# Shaping a nanobody against a cyanobacterial rhodanese-like protein

The surface this nanobody covers on its target, a cyanobacterial rhodanese-like protein, is built from helices and neighbouring loops, and mixes aromatic, aliphatic, polar and charged side chains.

Target: MNFNSINVQELAQILAEENQAIQLIDVREEMEAQIASIPQFKLLPLSKYEQWANKIKEEFNPELETIVICHHGIRSANMCQWLVAQGFKNVKNVVGGIDAYSIYVDNTINRY

Starting nanobody: EVQLVESGGGLVQAGGSLRLSCVASGITIRDRVMAWYRQPPGNERDWVATIDDDGTYYADSVKGRFTVSRDNAKNTLYLQMNSLEPEDTATYYCWDFQSQIWGQGTLVTVSS

The two are predicted to dock like this:
């Protein structure tokens, strides 16, 4: 079972549609989110895995489209793989992460 | 089969240093999100540090004192711990996010 990838231009289109059925997860740490964030994403720091993992299907619906972001796409790709293993049916990784989003979509977002 | 084996723990006086090692087998640690956690006696497991291809991330309590690194040729993850404090006393665990495998842990005791 696999996940798919989207680029930051595709992400921007999805965000502009404001479809509340799409689940948006950011796996960066809290200190990173203080520097730069995309408000529509729910922060779920990987470091707090033990706090959120057993509740993942209570908070998120495995049948709904789920998009995962991190800084450059590495941590989020790993999260995507984990979500598929949890039974999530439509999981997508943002290639290049929030850094690429800052460069190509919204330059008001700080880089770090 | 994925296995993570920690070593390098021991008794050390406050202000001292230790380097922990985590030798991985069954996976190649390159491209993976890997972490160190610790469990102080009688407490929950706390995140210490994370490493991926793009960077390293630290808990506030260890930032500036601990350094996570890896040697891909030896398939080994390291945690350099400097300026140790009694509060750093814990069993330290290596963790691979993708496989969800924990090591068996190595005990670090910091005496004053």
């Amino acid at each position: 079972m696999n996940f798919n990838s989207i680029n930051v231009q595709e992400l921007a289109q999805i965000l502009a549609e404001e479809n509340q059925a799409i689940q948006l997860i950011d796996v960066r740490e809290e200190m990173e989110a203080q520097i730069a964030s995309i408000p529509q994403f729910k922060l779920l720091p990987l470091s707090k895995y033990e706090q959120w993992a057993n509740k993942i299907k209570e908070e998120f619906n495995p049948e709904l489209e789920t998009i995962v972001i991190c800084h450059h796409g590495i941590r989020s790709a790993n999260m995507c793989q984990w979500l598929v293993a949890q039974g999530f049916k439509n999981v997508k990784n943002v290639v290049g992460g929030i850094d690429a989003y800052s460069i190509y979509v919204d330059n008001t977002i700080n880089r770090y | 089969e994925v296995q993570l084996v920690e070593s390098g723990g021991g008794l050390v006086q406050a202000g001292g240093s230790l380097r922990l090692s985590c030798v991985a087998s069954g996976i190649t640690i390159r491209d993976r999100v890997m972490a160190w956690y610790r469990q102080p006696p009688g407490n929950e497991r706390d995140w210490v540090a994370t490493i991926d291809d793009d960077g390293t991330y630290y808990a506030d309590s260890v930032k500036g004192r601990f350094t996570v690194s890896r040697d891909n040729a030896k398939n080994t993850l390291y945690l350099q711990m400097n300026s140790l404090e009694p509060e750093d006393t814990a069993t330290y665990y290596c963790w691979d996010f993708q496989s969800q495998i924990w090591g068996q842990g190595t005990l670090v005791t910091v005496s004053s």

All structures and binding effects here are computed, and none is measured. Numbering runs sequentially along each chain, without an antibody scheme. Each variant is built on and compared with the reference, the best design so far.

## Val33 to Thr and Phe97 to Val

The binder's Val33, in CDR1, rests against target Arg75 and Asn78. Its Phe97, in CDR3, lies among target Leu46, Tyr49, Asn78, Met79 and Trp82. Would ordering both changes give us a better predicted binder?

Result: No, a far worse one. The variant has no reliable pose, and we cannot separate the two changes. We keep the starting design.

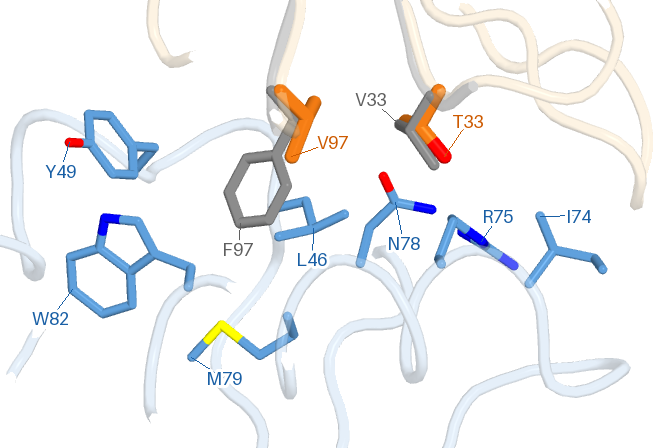
Val33 to Thr and Phe97 to Val, overlaid on the earlier pose near target Tyr49, Asn78 and Trp82, with old side chains gray, new ones orange and target residues blue. In every panel, a dashed line is a polar contact in that particular model; the text follows the consensus of the predictions, so the two can differ.

## Tyr57 to Phe and Gln98 to Val

In CDR2, Tyr57 touches target Glu32 and hydrogen-bonds to Arg75. In CDR3, Gln98 hydrogen-bonds to target Gln81. Is this variant expected to bind worse?

Result: No, better, and it becomes the reference. Phe57 meets target Glu29, Glu32 and Arg75, while Val98 lies against Asn78 and Gln81. Closer packing may outweigh the lost hydrogen bonds, but this variant alone cannot credit either change.

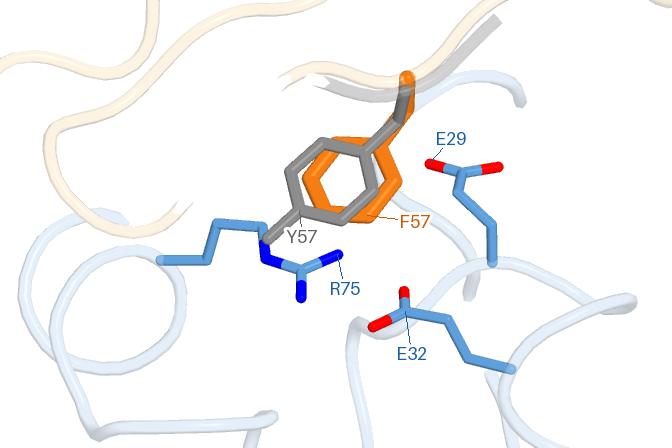
Tyr57 to Phe beside target Glu29, Glu32 and Arg75.

## Val33 to Glu

The binder's Val33 now touches target Leu46, Arg75 and Asn78, and its backbone hydrogen-bonds to Asn78. Does the nanobody bind better in the model with Glu here?

Result: No, far worse, with no dependable pose. Despite the nearby arginine, a longer, charged side chain probably fits poorly. Val33 stays.

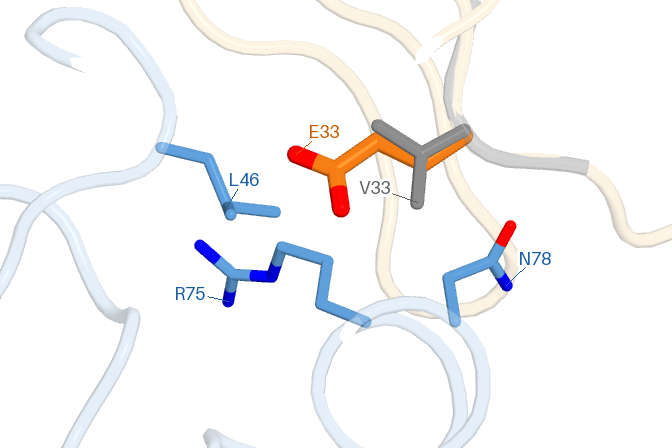
Val33 to Glu, overlaid on the earlier pose near target Leu46, Arg75 and Asn78.

## Val33 to Leu

Leucine keeps the hydrophobic character of Val33 beside target Leu46, Arg75 and Asn78, and adds a carbon. What happens to predicted affinity?

Result: It falls sharply, and again no convincing pose emerges. Since Glu and Leu both fare badly, the site seems to select for valine's compact shape, which we retain.

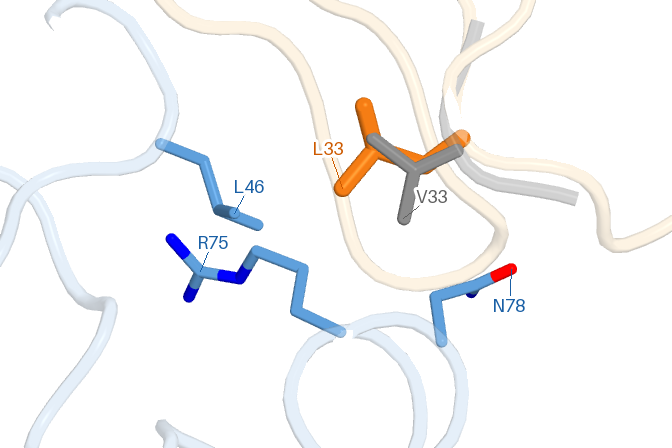
Val33 to Leu near target Leu46, Arg75 and Asn78.

## Gln100 to Leu

Gln100, in CDR3, lies against target Tyr49 and Trp82 and hydrogen-bonds to the tyrosine. Would Leu give us a better predicted binder?

Result: No, a worse one. Leu100 touches both rings but cannot make the hydrogen bond, which likely explains the loss. Gln100 stays.

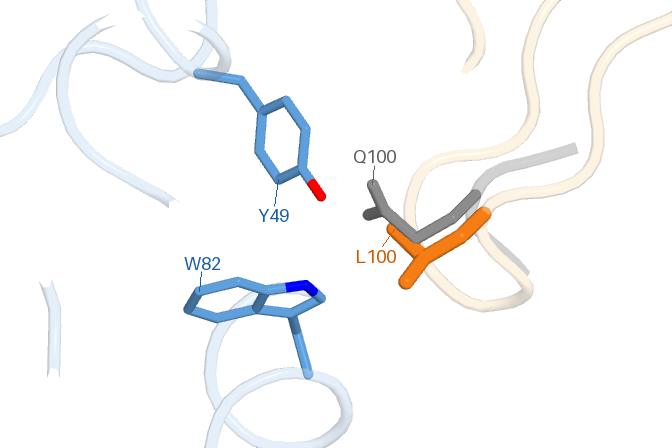
Gln100 to Leu beside target Tyr49 and Trp82.

## Val33 to Asn and Phe97 to Ile

Val33 sits by target Leu46, Arg75 and Asn78, while Phe97 nestles among Leu46, Tyr49, Trp52, Asn78, Met79 and Trp82. Is this variant expected to bind worse?

Result: Yes, far worse, without a trustworthy pose. Added polarity at one position or the missing ring at the other could be responsible. Neither change is kept.

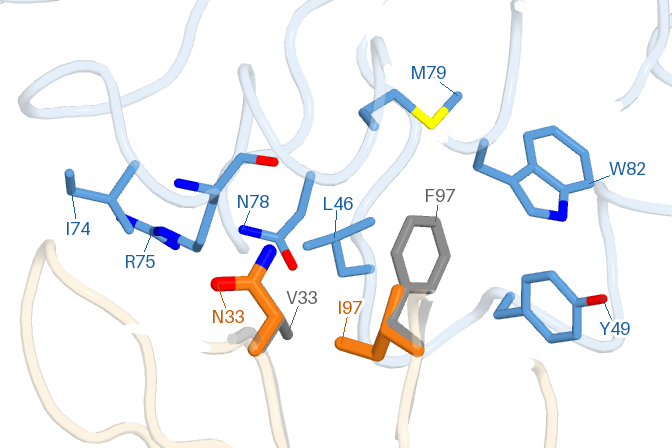
Val33 to Asn and Phe97 to Ile, overlaid on the earlier pose near target Tyr49, Asn78 and Trp82.

## Asp53 to Leu

Asp53, in CDR2, only grazes target Ile74. Does the model favor Leu here?

Result: No, predicted binding is about the same. Leu53 settles against Ile74, but the binder's Asp54 loses its salt bridge to target Arg75, so the effects may cancel. The reference stands.

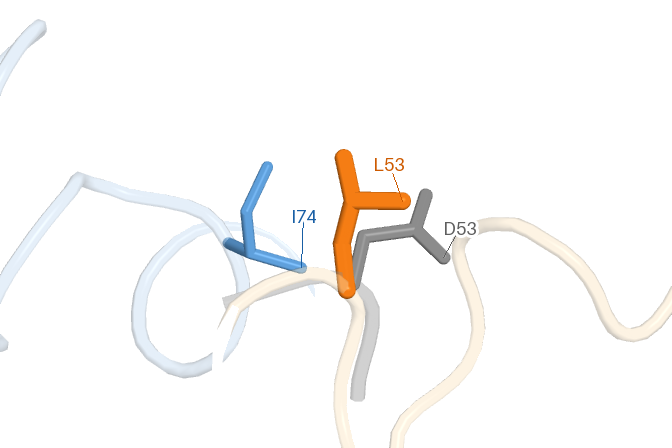
Asp53 to Leu beside target Ile74.

## Phe57 to Tyr

Phe57 touches target Glu29, Glu32 and Arg75. What does restoring the original tyrosine do to predicted affinity?

Result: Affinity increases, giving a new reference. Tyr57 now lies against target Glu29 and Ser47. Its hydroxyl may suit this polar patch, though no hydrogen bond appears to explain the gain. Gln98 to Val is now the only difference from the start, so it evidently accounts for the earlier improvement.

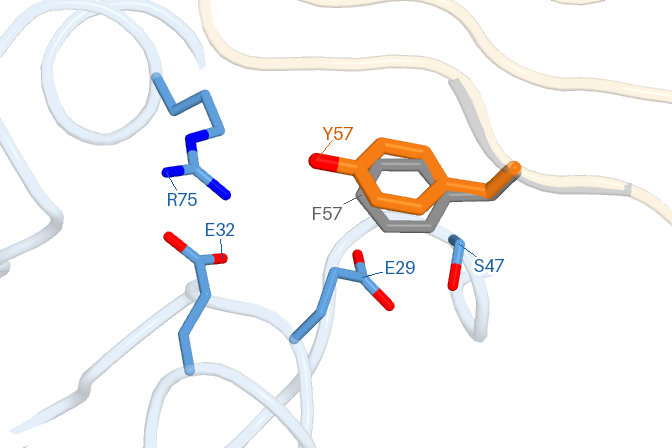
Phe57 to Tyr near target Glu29, Glu32, Ser47 and Arg75, with the old binder overlaid on the new pose.

## Phe97 to Val

Phe97 occupies the largely hydrophobic patch around target Leu46, Tyr49, Trp52, Met79 and Trp82. Would Val, introduced alone, give a better predicted binder?

Result: No, a far worse one, with no reliable pose. Valine is probably too small to span the patch, and this change could by itself explain the first variant's outcome. Phe97 stays.

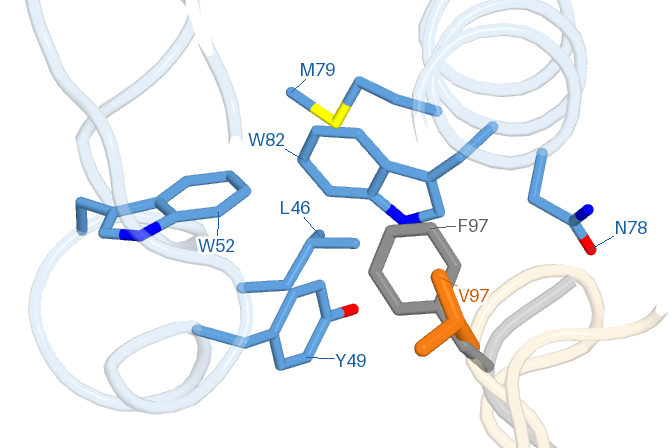
Phe97 to Val among target Leu46, Tyr49, Trp52, Asn78, Met79 and Trp82.

## Asp53 to Arg

In this reference, Asp53 rests against target Ile74. Is the Arg variant expected to bind worse?

Result: Yes, worse. Arg53 still touches Ile74, but the binder's Asp31 loses contact with that residue, and Val33 with target Leu46. A positive charge near target Arg75 may unsettle the fit. We keep Asp53.

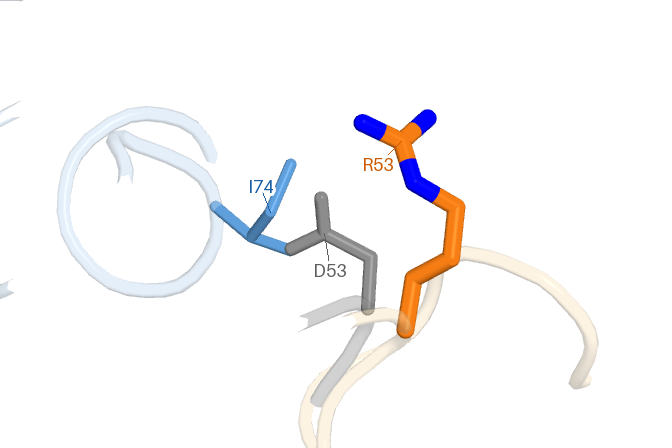
Asp53 to Arg beside target Ile74, with the old binder overlaid on the new pose.

## Phe97 to Gln

Glutamine offers a flexible, polar side chain where Phe97 meets target Asn78 and the surrounding hydrophobic residues. Is modelled binding better?

Result: No, far worse, and the pose is uncertain. Like valine, glutamine lacks the broad nonpolar face that this patch seems to need. The change is dropped.

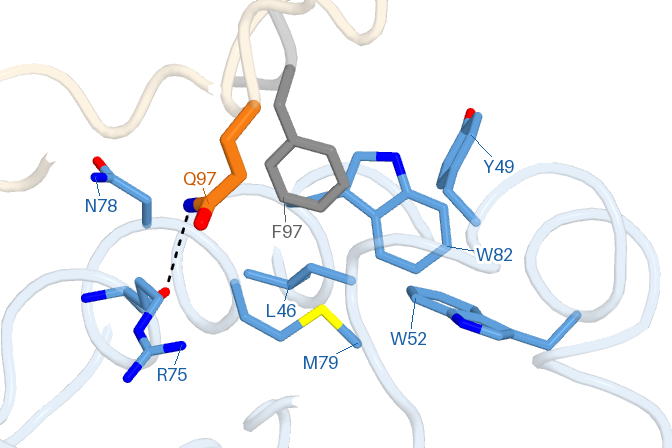
Phe97 to Gln near target Leu46, Tyr49, Trp52, Met79 and Trp82.

## Asp31 to Glu

Asp31, in CDR1, touches target Ile74, and its backbone hydrogen-bonds to Asn78. How does a longer acid affect predicted affinity?

Result: Affinity decreases. Glu31 merely brushes Asn78, losing both interactions, and new contacts elsewhere do not compensate. The extra length may push the loop out of place, so Asp31 stays.

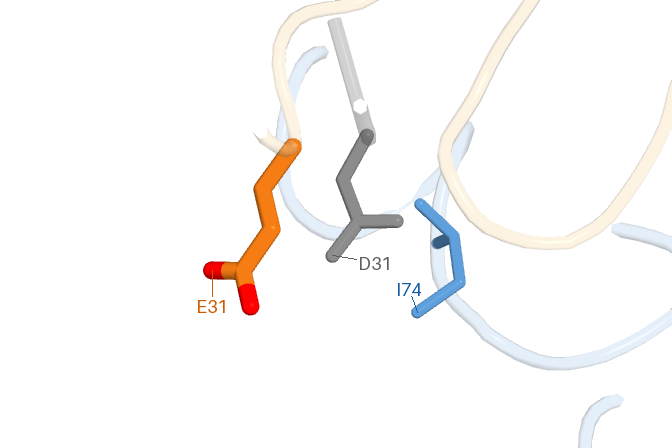
Asp31 to Glu near target Ile74.

## Trp95 to Met

Trp95, in CDR3, lies against target Tyr49. Would Met give us a better predicted binder?

Result: No, a worse one. Met95 makes no lasting contact with the target, and the binder's Asp54 loses its hold on target His71. The broad indole ring probably supports Tyr49 as a slender chain cannot. We retain Trp95.

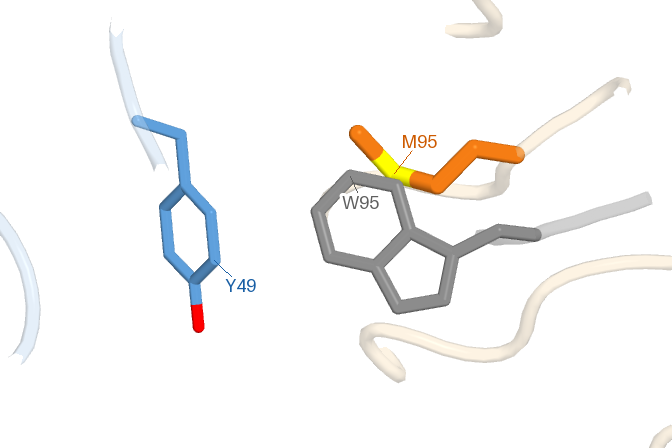
Trp95 to Met near target Tyr49.

## Asp54 to Gln and Phe97 to Val

Asp54, in CDR2, hydrogen-bonds to target His71 and forms a salt bridge with Arg75, close to the like charge of Glu32. Phe97 fills the patch around target Tyr49 and Trp82. Is this variant expected to bind worse?

Result: Yes, far worse, with no credible pose, and it is set aside. Phe97 to Val does as much alone, so we learn little about Gln54.

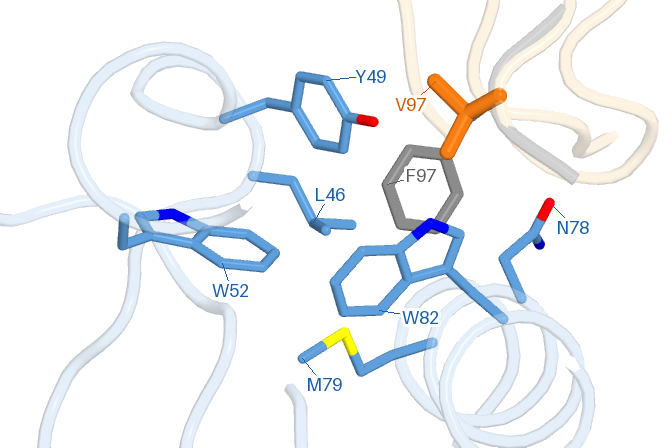
Phe97 to Val, overlaid on the earlier pose near target Tyr49, Trp52 and Trp82.

## Asp52 to Gly

Asp52, in CDR2, lies against target Arg75 and forms a salt bridge with it. Does the model predict better binding with Gly?

Result: No, far worse. Gly52 has no steady target contact, and the binder's Phe97 loses touch with target Trp52. The missing salt bridge is the likely cause, perhaps along with a looser loop. Asp52 stays.

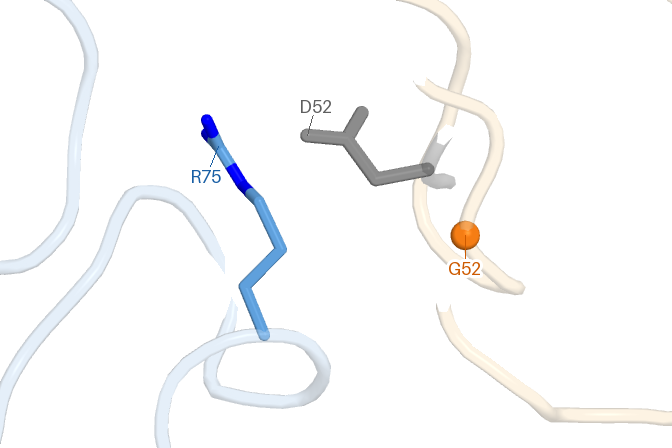
Asp52 to Gly near target Arg75.

## Asp54 to Glu

Asp54 links target His71 and Arg75 while sitting near Glu32. What does lengthening this acid do to predicted affinity?

Result: Affinity increases greatly, and this becomes the reference. Glu54 keeps the hydrogen bond and salt bridge and remains near Glu32. Its longer reach may improve their geometry, but the contacts do not explain so large a gain.

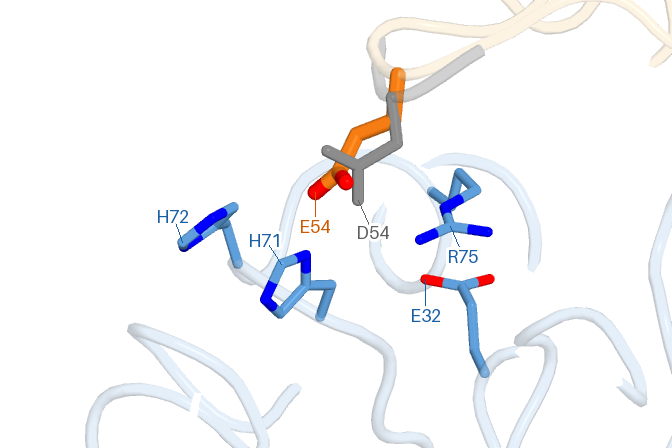
Asp54 to Glu among target Glu32, His71, His72 and Arg75.

## Asp53 to Arg alongside Glu54

Asp53 now forms a salt bridge with target Arg75 as well as touching Ile74. Would Arg give a better predicted binder in this setting?

Result: No, a far worse one. Arg53 hardly reaches Ile74, and both it and the binder's Glu54 lack their former positions' salt bridges to Arg75. Reversing the charge probably disrupts the acidic cluster around that arginine. Asp53 stays.

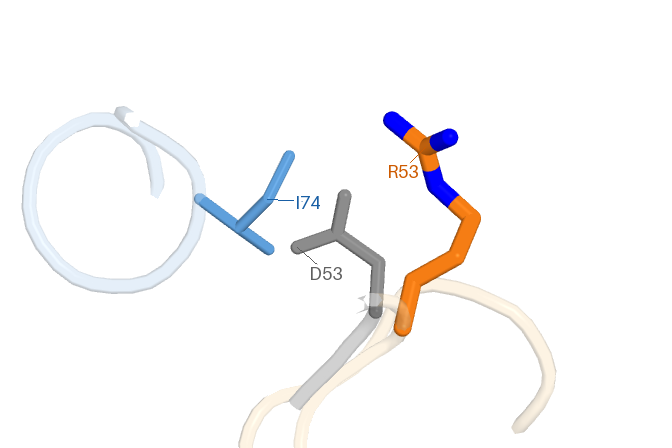
Asp53 to Arg near target Ile74, with the old binder overlaid on the new pose.

## What this target wants

The best design carries Asp54 to Glu and Gln98 to Val. It has a confidently modelled interface and is predicted to bind far better than the start.

Final nanobody: EVQLVESGGGLVQAGGSLRLSCVASGITIRDRVMAWYRQPPGNERDWVATIDDEGTYYADSVKGRFTVSRDNAKNTLYLQMNSLEPEDTATYYCWDFVSQIWGQGTLVTVSS

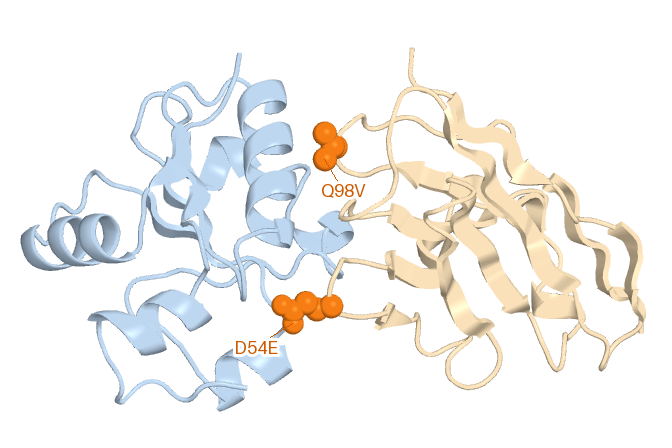
The final complex, with the target pale blue, the binder pale orange and side chains that differ from the start as orange spheres.

In CDR3, the predictions favor aromatic rings: Phe97 in the patch around target Leu46, Tyr49, Trp52, Met79 and Trp82, and Trp95 against Tyr49. Beside them, Gln100 supplies a hydrogen bond to target Tyr49, and compact Val98 covers Asn78 and Gln81.

In CDR2, they favor acids around target Arg75: Asp52, Asp53 and the longer Glu54, which also holds His71. Position 53 tolerates Leu, at least alongside Asp54, and Tyr is preferred to Phe at 57. In CDR1, short Asp31 and Val33 suit the close approach of the backbone to target Asn78.

The predictions argue against lengthening the binder's residues 31 or 33, removing the rings at 95 or 97, giving up the polar group at 100, losing the acid at 52, or placing a positive charge at 53.